# Reshaping a nanobody against an RNA 2',3'-cyclic phosphodiesterase

The surface this nanobody covers is a patch of loops and strands on an RNA 2',3'-cyclic phosphodiesterase from Bacillota. One loop presents a glutamate, a glycine and a tyrosine, while the rest mixes positively charged and hydrophobic side chains. All structures and binding outcomes here are computed rather than measured.

Target sequence: MRLFISIQFPAPMIKALEAFQSRLKASSVEGYFAVWENLHLTLAFIGDYGAPDAVMDVIESVPFEPMTMKLHGMGNFGELYWAGIEQNAGLENYVKRLRRALVEHKIPYDRKRFYPHITVVRKAIFHGRTILPEVEPPQGEMVIEHISLMRSERGKHGMIYTEIGRT

Starting nanobody: QVQLVESGGGLVQPGGRLRLSCAASGFTFKDYIMQWYRQSPGTERELVAAISRSGRPTDYGDSVKGRFTISRDNAKTTVYLEMNSLKPEDTATYYCSADGEYDKYWGRGTQVTVSS

Computed backbone of the complex, before any changes:
């Protein structure tokens, strides 16, 4: 079972991100635009793991205080275009504690530096370059109240993400 | 079952031309970026050309720009590579690739040999 830990978005956040995707399309960006159901912020990617209940127990063992998250800027990792968030020390500190708890319970995860980003386009094509189009980045904010455990499955037409637990 | 079947390869003289075809089945062809790669013995596989889902060419390898043209026909589920002004250094196995959001499929390849 492929697992990741994420923040899921309320409708106003989804609408702001979809408006951003529309601006990218209007600027002739091509590629695989994330469907609204798949928009999220990944906190930790676990990958294949046989004990999802153990992962959920770890998530629930790490205290989380609700906090505001704000959309800020845009960027890319090669052909992956993303929306950013305003730097948030509370979220960064939470992720550090979450990762420490995963290690303590011997749950493997991708150890790349936490760099919060919301994927909006995969395999993006714009002038055949990593240069981003000149579009207004998305604006919006939300209160993070819940941490979600997600299952990732390959469907016929893309990835299917299923929330299998939340705090 | 996904299939990508290349055809149109062969032996050609320098300065000649060839047209490669790649017939696709088993997936929604119009939803995939299509690419041509090539590989000579002892080298790494390299990108030759790429085309967007809407049929706009997006990339050409530096050594083939101006000589090769990628195109696609979504109704026939086929991608093409028109190769002109062929050189001995174009000798390789040419592979068709379907590059989706989360997946990538490869054909078995077709041999192109440019020799006098």
């Amino acid at each position: 079972m492929r697992l990741f830990i994420s923040i899921q978005f309320p409708a106003p956040m989804i609408k702001a991100l979809e408006a951003f995707q529309s601006r990218l399309k209007a600027s002739s960006v091509e590629g695989y635009f994330a469907v609204w159901e798949n928009l999220h912020l990944t906190l930790a990617f676990i990958g294949d793991y046989g004990a999802p209940d153990a992962v959920m127990d770890v998530i629930e063992s790490v205290p989380f205080e609700p906090m505001t998250m704000k959309l800020h800027g845009m960027g890319n990792f090669g052909e992956l275009y993303w929306a950013g968030i305003e730097q948030n020390a509370g979220l960064e500190n939470y992720v550090k504690r979450l990762r420490r708890a995963l290690v303590e319970h011997k749950i493997p995860y991708d150890r790349k530096r936490f760099y919060p980003h919301i994927t909006v386009v995969r395999k993006a094509i714009f002038h055949g370059r990593t240069i981003l189009p000149e579009v207004e980045p998305p604006q919006g904010e939300m209160v993070i109240e819940h941490i979600s455990l997600m299952r990732s499955e390959r469907g016929k037409h893309g990835m299917i993400y299923t929330e299998i637990g939340r705090t | 079952q996904v299939q990508l079947v290349e055809s149109g390869g062969g032996l050609v003289q320098p300065g000649g031309r060839l047209r490669l075809s790649c017939a696709a089945s088993g997936f929604t062809f119009k939803d995939y970026i299509m690419q041509w790669y090539r590989q000579s013995p002892g080298t790494e596989r390299e990108l030759v050309a790429a085309i967007s889902r809407s049929g706009r060419p997006t990339d050409y390898g530096d050594s083939v720009k101006g000589r090769f043209t990628i195109s696609r026909d979504n109704a026939k589920t086929t991608v093409y590579l028109e190769m002109n002004s062929l050189k001995p250094e174009d000798t390789a196995t040419y592979y068709c690739s379907a590059d989706g959001e989360y997946d990538k499929y490869w054909g078995r390849g077709t041999q192109v040999t440019v020799s006098s």

Numbering is sequential along each chain and follows no antibody scheme. Each design is made from the best design so far, initially the starting nanobody.

## 1. Asp99→Ser

Binder Asp99, in CDR3, forms a salt bridge with target Lys123 and a backbone hydrogen bond to target Tyr32. With serine here, the predicted interaction is essentially undisturbed.

Serine keeps the backbone bond and hydrogen-bonds to Lys123, suggesting that a neutral polar partner is enough. The substitution is not carried forward.

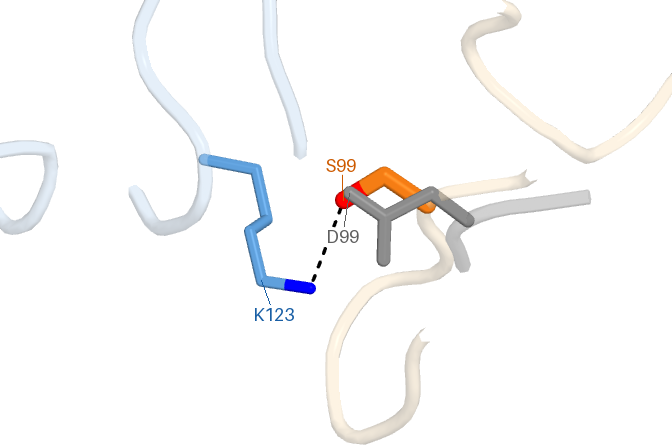
Asp99→Ser beside target Lys123, with the old side chain gray, the new one orange and the target blue. Each close-up shows one of several predicted models, with close polar atoms joined by dashes; only those that persist from model to model count as bonds in the text.

## 2. Tyr32→Arg, Arg53→Leu, Asp103→Lys

The binder's own Tyr32, in CDR1, only grazes target Tyr32. In CDR2, Arg53 rests on that target ring and hydrogen-bonds to the backbone of target Gly31, while CDR3's Asp103 pairs with target Arg154.

With these substitutions, the nanobody is predicted to bind less readily. No reliable pose emerges, though placing lysine near Arg154 could turn attraction into repulsion.

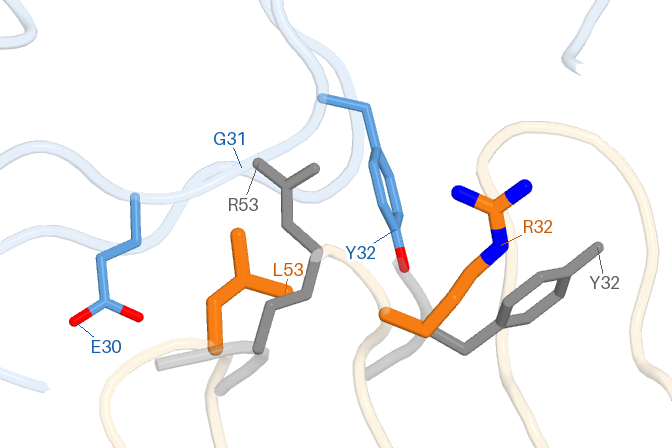
Arg53→Leu and Tyr32→Arg with target Glu30, Gly31 and Tyr32.

## 3. Asp31→Leu, Arg56→Asn, Gly100→Met

Binder Asp31 and Gly100 make backbone hydrogen bonds to target Tyr32 and Lys123, respectively, and binder Arg56 forms a salt bridge with target Glu30.

This variant is modelled as a worse binder than the best design so far. Its placement is uncertain, and the lost charge pair cannot be separated from the added bulk as a cause.

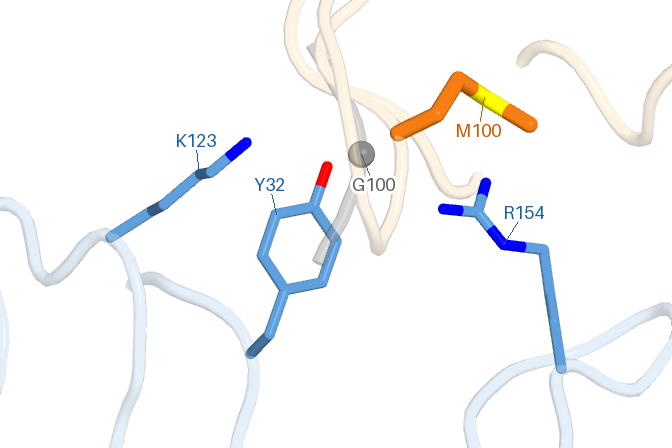
Gly100→Met laid onto the earlier design's pose, with target Tyr32, Lys123 and Arg154.

## 4. Asp31→Leu, Arg53→Asp, Glu101→Met

All three original binder residues touch target Tyr32. Arg53 also bonds to target Gly31, and Glu101 lies against target Arg122.

The variant is expected to associate far less readily. Its contacts cannot be assigned, but aspartate at position 53 might repel target Glu30, and methionine removes a negative charge beside Arg122.

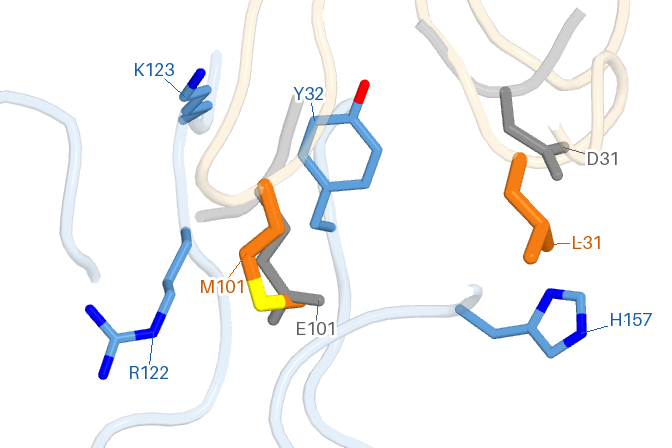
Glu101→Met and Asp31→Leu with target Tyr32, Arg122, Lys123 and His157.

## 5. Tyr102→Arg

Binder Tyr102, in CDR3, sits against target Arg122 and Met159. It hydrogen-bonds to target Arg122 and Tyr161 and makes a backbone bond to target Arg154.

This substitution undermines the predicted interaction, leaving no dependable pose. A positive side chain is probably a poor replacement for an aromatic ring next to two target arginines.

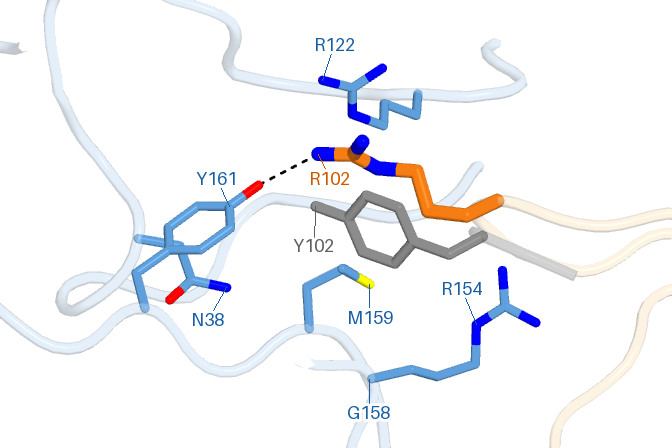
Tyr102→Arg among target Arg122, Arg154, Met159 and Tyr161.

## 6. Arg53→Met, Gly100→Asn, Tyr102→Phe

Binder Arg53 contacts target Gly31 and Tyr32. In CDR3, Gly100 bonds to target Lys123, and Tyr102 to target Arg122 and Tyr161.

Carrying all three substitutions, the nanobody is computed to bind much less readily, and it cannot be placed with confidence. Phenylalanine lacks tyrosine's hydroxyl and asparagine needs more room than glycine, but this design isolates no cause.

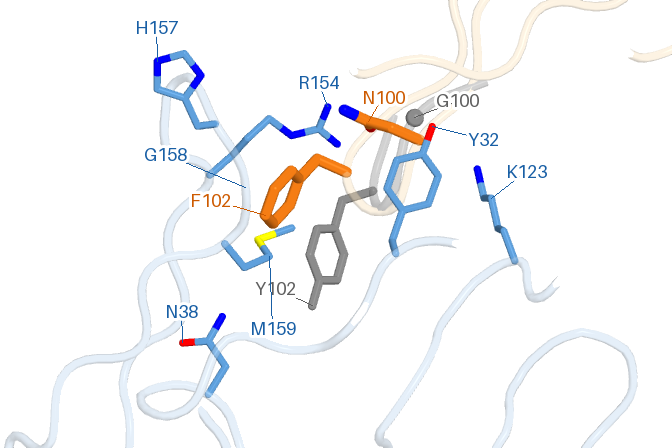
Tyr102→Phe and Gly100→Asn laid onto the earlier pose, with target Tyr32, Lys123, Arg154 and Met159.

## 7. Arg53→Glu, Glu101→Asp, Tyr102→Trp

Binder Arg53 and Glu101 both lean on target Tyr32, while binder Tyr102 covers target Arg122 and Met159.

The prediction is a far worse binder than the best design so far. Without a trustworthy pose, repulsion from target Glu30 and crowding by the larger tryptophan are only possibilities.

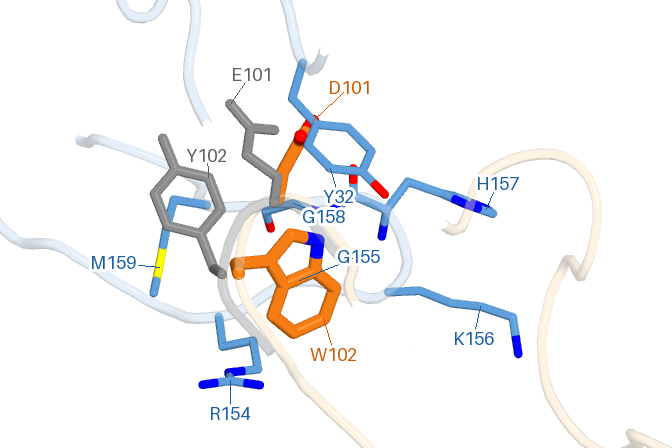
Tyr102→Trp and Glu101→Asp laid onto the earlier pose, with target Tyr32 and Arg154 through Met159.

## 8. Arg53→Met

Binder Arg53 hydrogen-bonds to the backbone of target Gly31 and lies against target Tyr32. The methionine variant is predicted to associate far more readily, and it becomes the best design so far.

Met53 nestles against Gly31 and Tyr32 and makes a backbone hydrogen bond to target Glu30. Binder Ser54 gains a backbone bond to Glu30 too, and binder Glu101 gains a salt bridge with target Arg122. A flexible, uncharged side chain may let CDR2 settle more snugly on this loop. The loss in design 6 therefore probably involves its CDR3 substitutions.

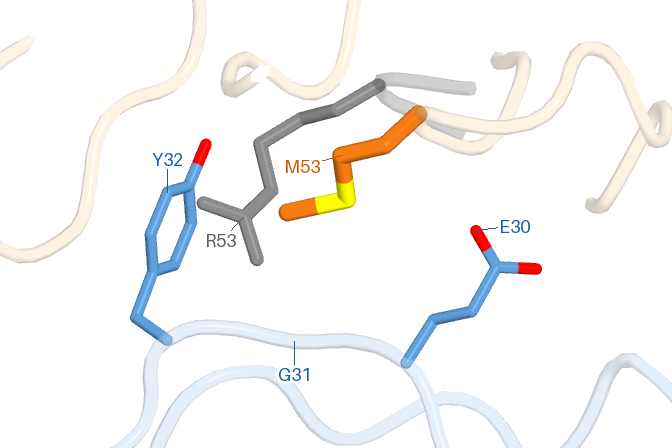
Arg53→Met with target Glu30, Gly31 and Tyr32.

## 9. Gly100→Glu

In the Met53 background, binder Gly100 still makes its backbone hydrogen bond to target Lys123. Glutamate here severely undermines the computed interaction.

No convincing pose remains. An acid might seem suited to this basic surface, but limited space or a need for glycine's backbone freedom may outweigh charge.

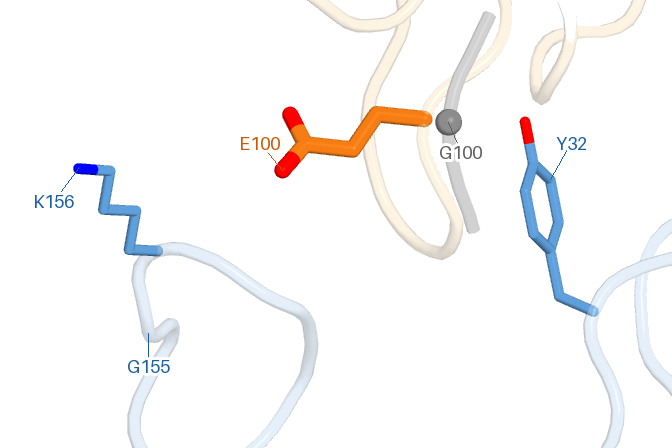
Gly100→Glu with target Tyr32, Gly155 and Lys156.

## 10. Gly100→Ser

Serine adds only a small side chain where binder Gly100 bonds to target Lys123. The nanobody is now predicted to bind less readily.

The backbone bond survives, so the contacts do not explain the loss. That it is milder than with glutamate fits a position sensitive to size.

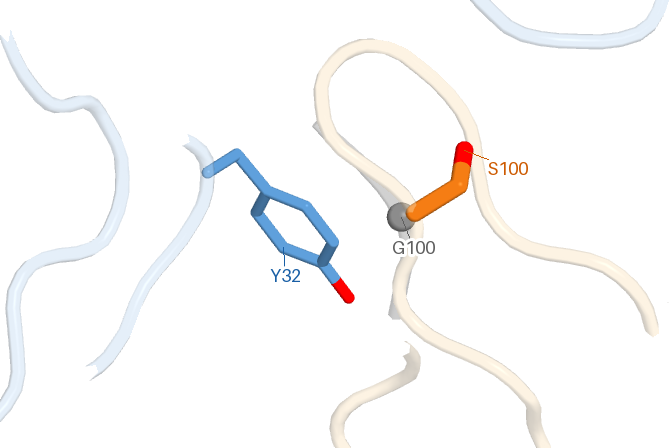
Gly100→Ser beside target Tyr32.

## 11. Gly100→Asn, Tyr102→Phe, Asp103→Glu

Binder Gly100 bonds to target Lys123. Binder Tyr102 now lies against target Arg122, Gly158 and Met159, with hydrogen bonds to Arg122 and Arg154, and binder Asp103 rests on Arg154.

This variant is expected to be a far worse binder. Its pose is unresolved, and although designs 9 and 10 cast suspicion on losing glycine, the other substitutions may contribute.

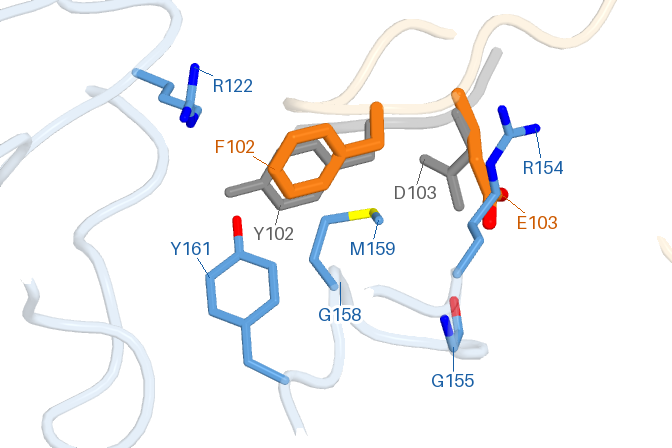
Tyr102→Phe and Asp103→Glu with target Arg122, Arg154, Met159 and Tyr161.

## 12. Lys30→Asp, Arg56→Ser, Glu101→Asp

Binder Lys30 has no lasting contact, whereas binder Arg56 and Glu101 form salt bridges with target Glu30 and Arg122, respectively.

The variant is modelled to associate far less readily, with no reliable placement. It removes one salt-bridge partner, shortens another and reverses a charge, so the cause remains open.

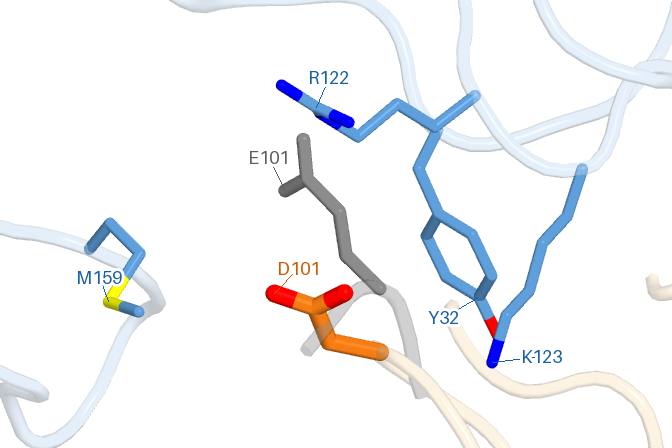
Glu101→Asp laid onto the earlier pose, with target Tyr32, Arg122, Lys123 and Met159.

## 13. Glu101→Tyr

Binder Glu101 touches target Tyr32 and pairs its charge with target Arg122. Tyrosine here sharply weakens the predicted interaction.

The new contacts are uncertain. Likely explanations are the missing negative charge, a ring too bulky for the site, or both.

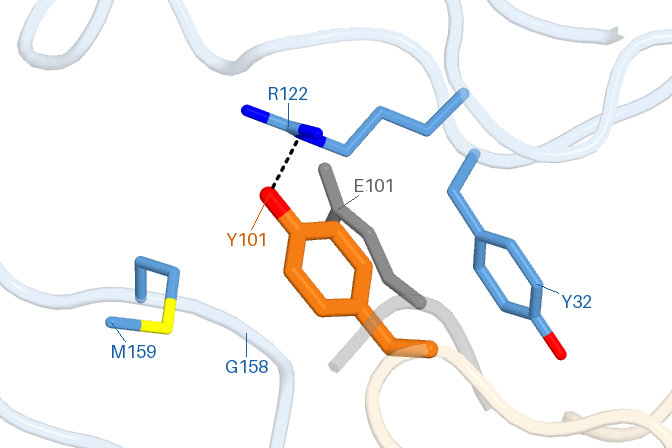
Glu101→Tyr with target Tyr32, Arg122, Gly158 and Met159.

## 14. Ile33→Val, Glu101→Ile, Tyr102→Arg

Binder Ile33, in CDR1, makes a backbone bond to target Tyr32 and packs against it and target Ile125. Binder Glu101 and Tyr102 both engage target Arg122.

So altered, the nanobody is computed to bind much less readily. No clear pose emerges, but the design repeats the substitution of design 5 and removes the same acid as design 13. Valine's own effect is unknown.

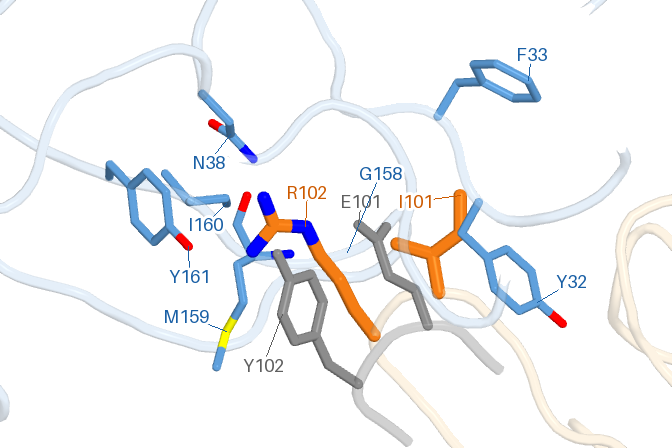
Tyr102→Arg and Glu101→Ile laid onto the earlier pose, with target Tyr32, Gly158, Met159 and Tyr161.

## 15. Asp31→Trp, Thr58→Met, Tyr102→Glu

Binder Asp31 now only brushes target Tyr32, and binder Thr58 rests on target Ile125. Binder Tyr102 covers target Arg122, Gly158 and Met159.

The result is predicted to be a far worse binder, with no dependable pose. Negative charge may not compensate for the lost ring, though the two enlarged side chains could also be responsible.

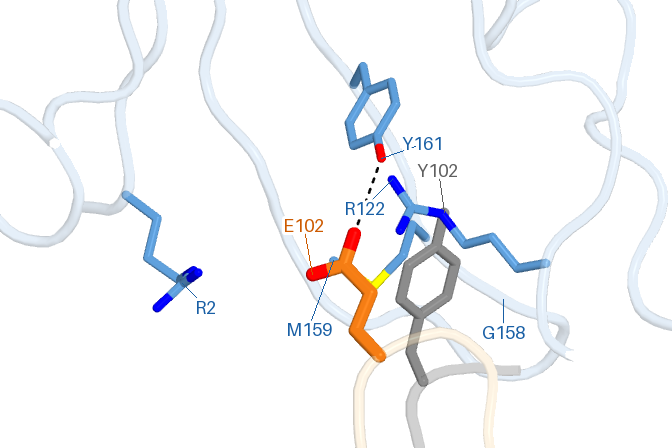
Tyr102→Glu with target Arg122, Gly158, Met159 and Tyr161.

## 16. Pro57→Gly, Asp59→Leu, Glu101→Asp

Neither Pro57 nor Asp59, in CDR2, touches the target consistently. Binder Glu101 contacts target Tyr32 and Arg122. This variant is predicted to associate more readily, and all three substitutions are carried forward.

Leu59 packs against target Arg129, Gly57 skims target Glu30 and Ile125, and Asp101 keeps both the Tyr32 contact and the Arg122 salt bridge. Binder Ser52 gains packing against Glu30 and Ile125. In exchange, the binder loses Arg56's salt bridge to Glu30, Thr58's contact with Ile125 and Tyr102's hydrogen bond to Arg122.

Glycine may free CDR2 to shift while leucine meets the hydrocarbon part of Arg129, but no substitution can be credited alone. Asp101 is tolerated here, so it need not explain the losses in designs 7 and 12.

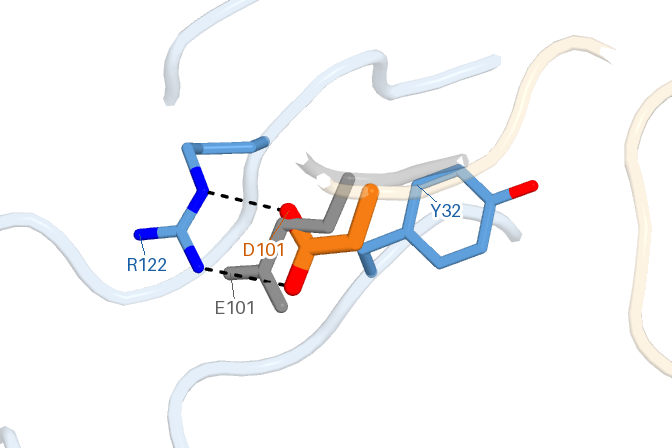
Glu101→Asp with target Tyr32 and Arg122.

## 17. Gly100→Leu

Binder Gly100 retains its backbone bond to target Lys123 in the new background. Leucine here greatly undermines the modelled interaction.

That bond disappears, and Leu100 makes only glancing contact with target Tyr32. Binder Tyr102 regains its hydrogen bond to target Arg122, and binder Asp103 its salt bridge with target Arg154, without making up the loss. Again, a side chain at this position seems to disturb the fit of CDR3.

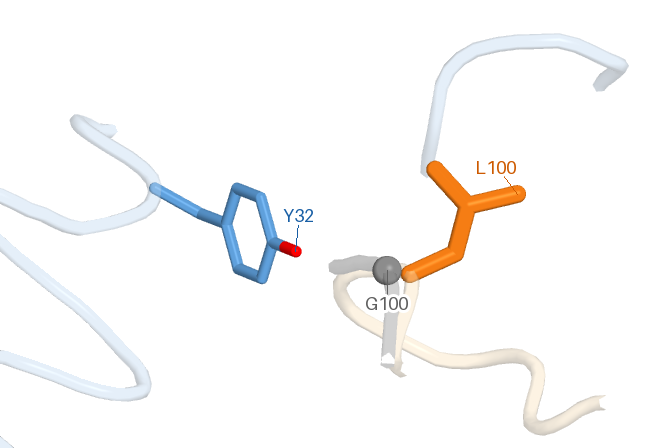
Gly100→Leu beside target Tyr32.

## What this target wants from a binder

The best design overall is design 16, carrying Arg53→Met, Pro57→Gly, Asp59→Leu and Glu101→Asp. It is predicted to bind far better than the start, with a confidently modelled interface.

Final sequence: QVQLVESGGGLVQPGGRLRLSCAASGFTFKDYIMQWYRQSPGTERELVAAISMSGRGTLYGDSVKGRFTISRDNAKTTVYLEMNSLKPEDTATYYCSADGDYDKYWGRGTQVTVSS

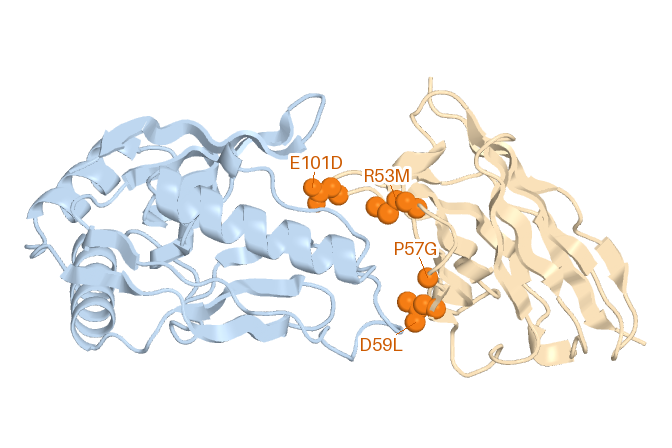
The whole final complex, with the target pale blue, the binder pale orange and side chains that differ from the start as orange spheres.

The predictions favor a binder that grips the target loop from Glu30 to Tyr32. Methionine at binder position 53 gives the clearest single gain, flanked by Ser52 and Ser54, which hydrogen-bond to Glu30. Binder Ile33 adds hydrophobic packing and, like Asp99, a backbone bond to target Tyr32. Binder Gly57 and Leu59 are favored as a set with Asp101.

In CDR3, the predictions favor aspartate or serine at 99 to meet target Lys123, glycine at 100, and an acid at 101 to pair with target Arg122. Tyrosine is best kept at 102, against target Gly158 and Met159, although other aromatics appear there only alongside further substitutions. The changes to avoid are any side chain at 100, a bulky neutral residue at 101 and arginine at 102.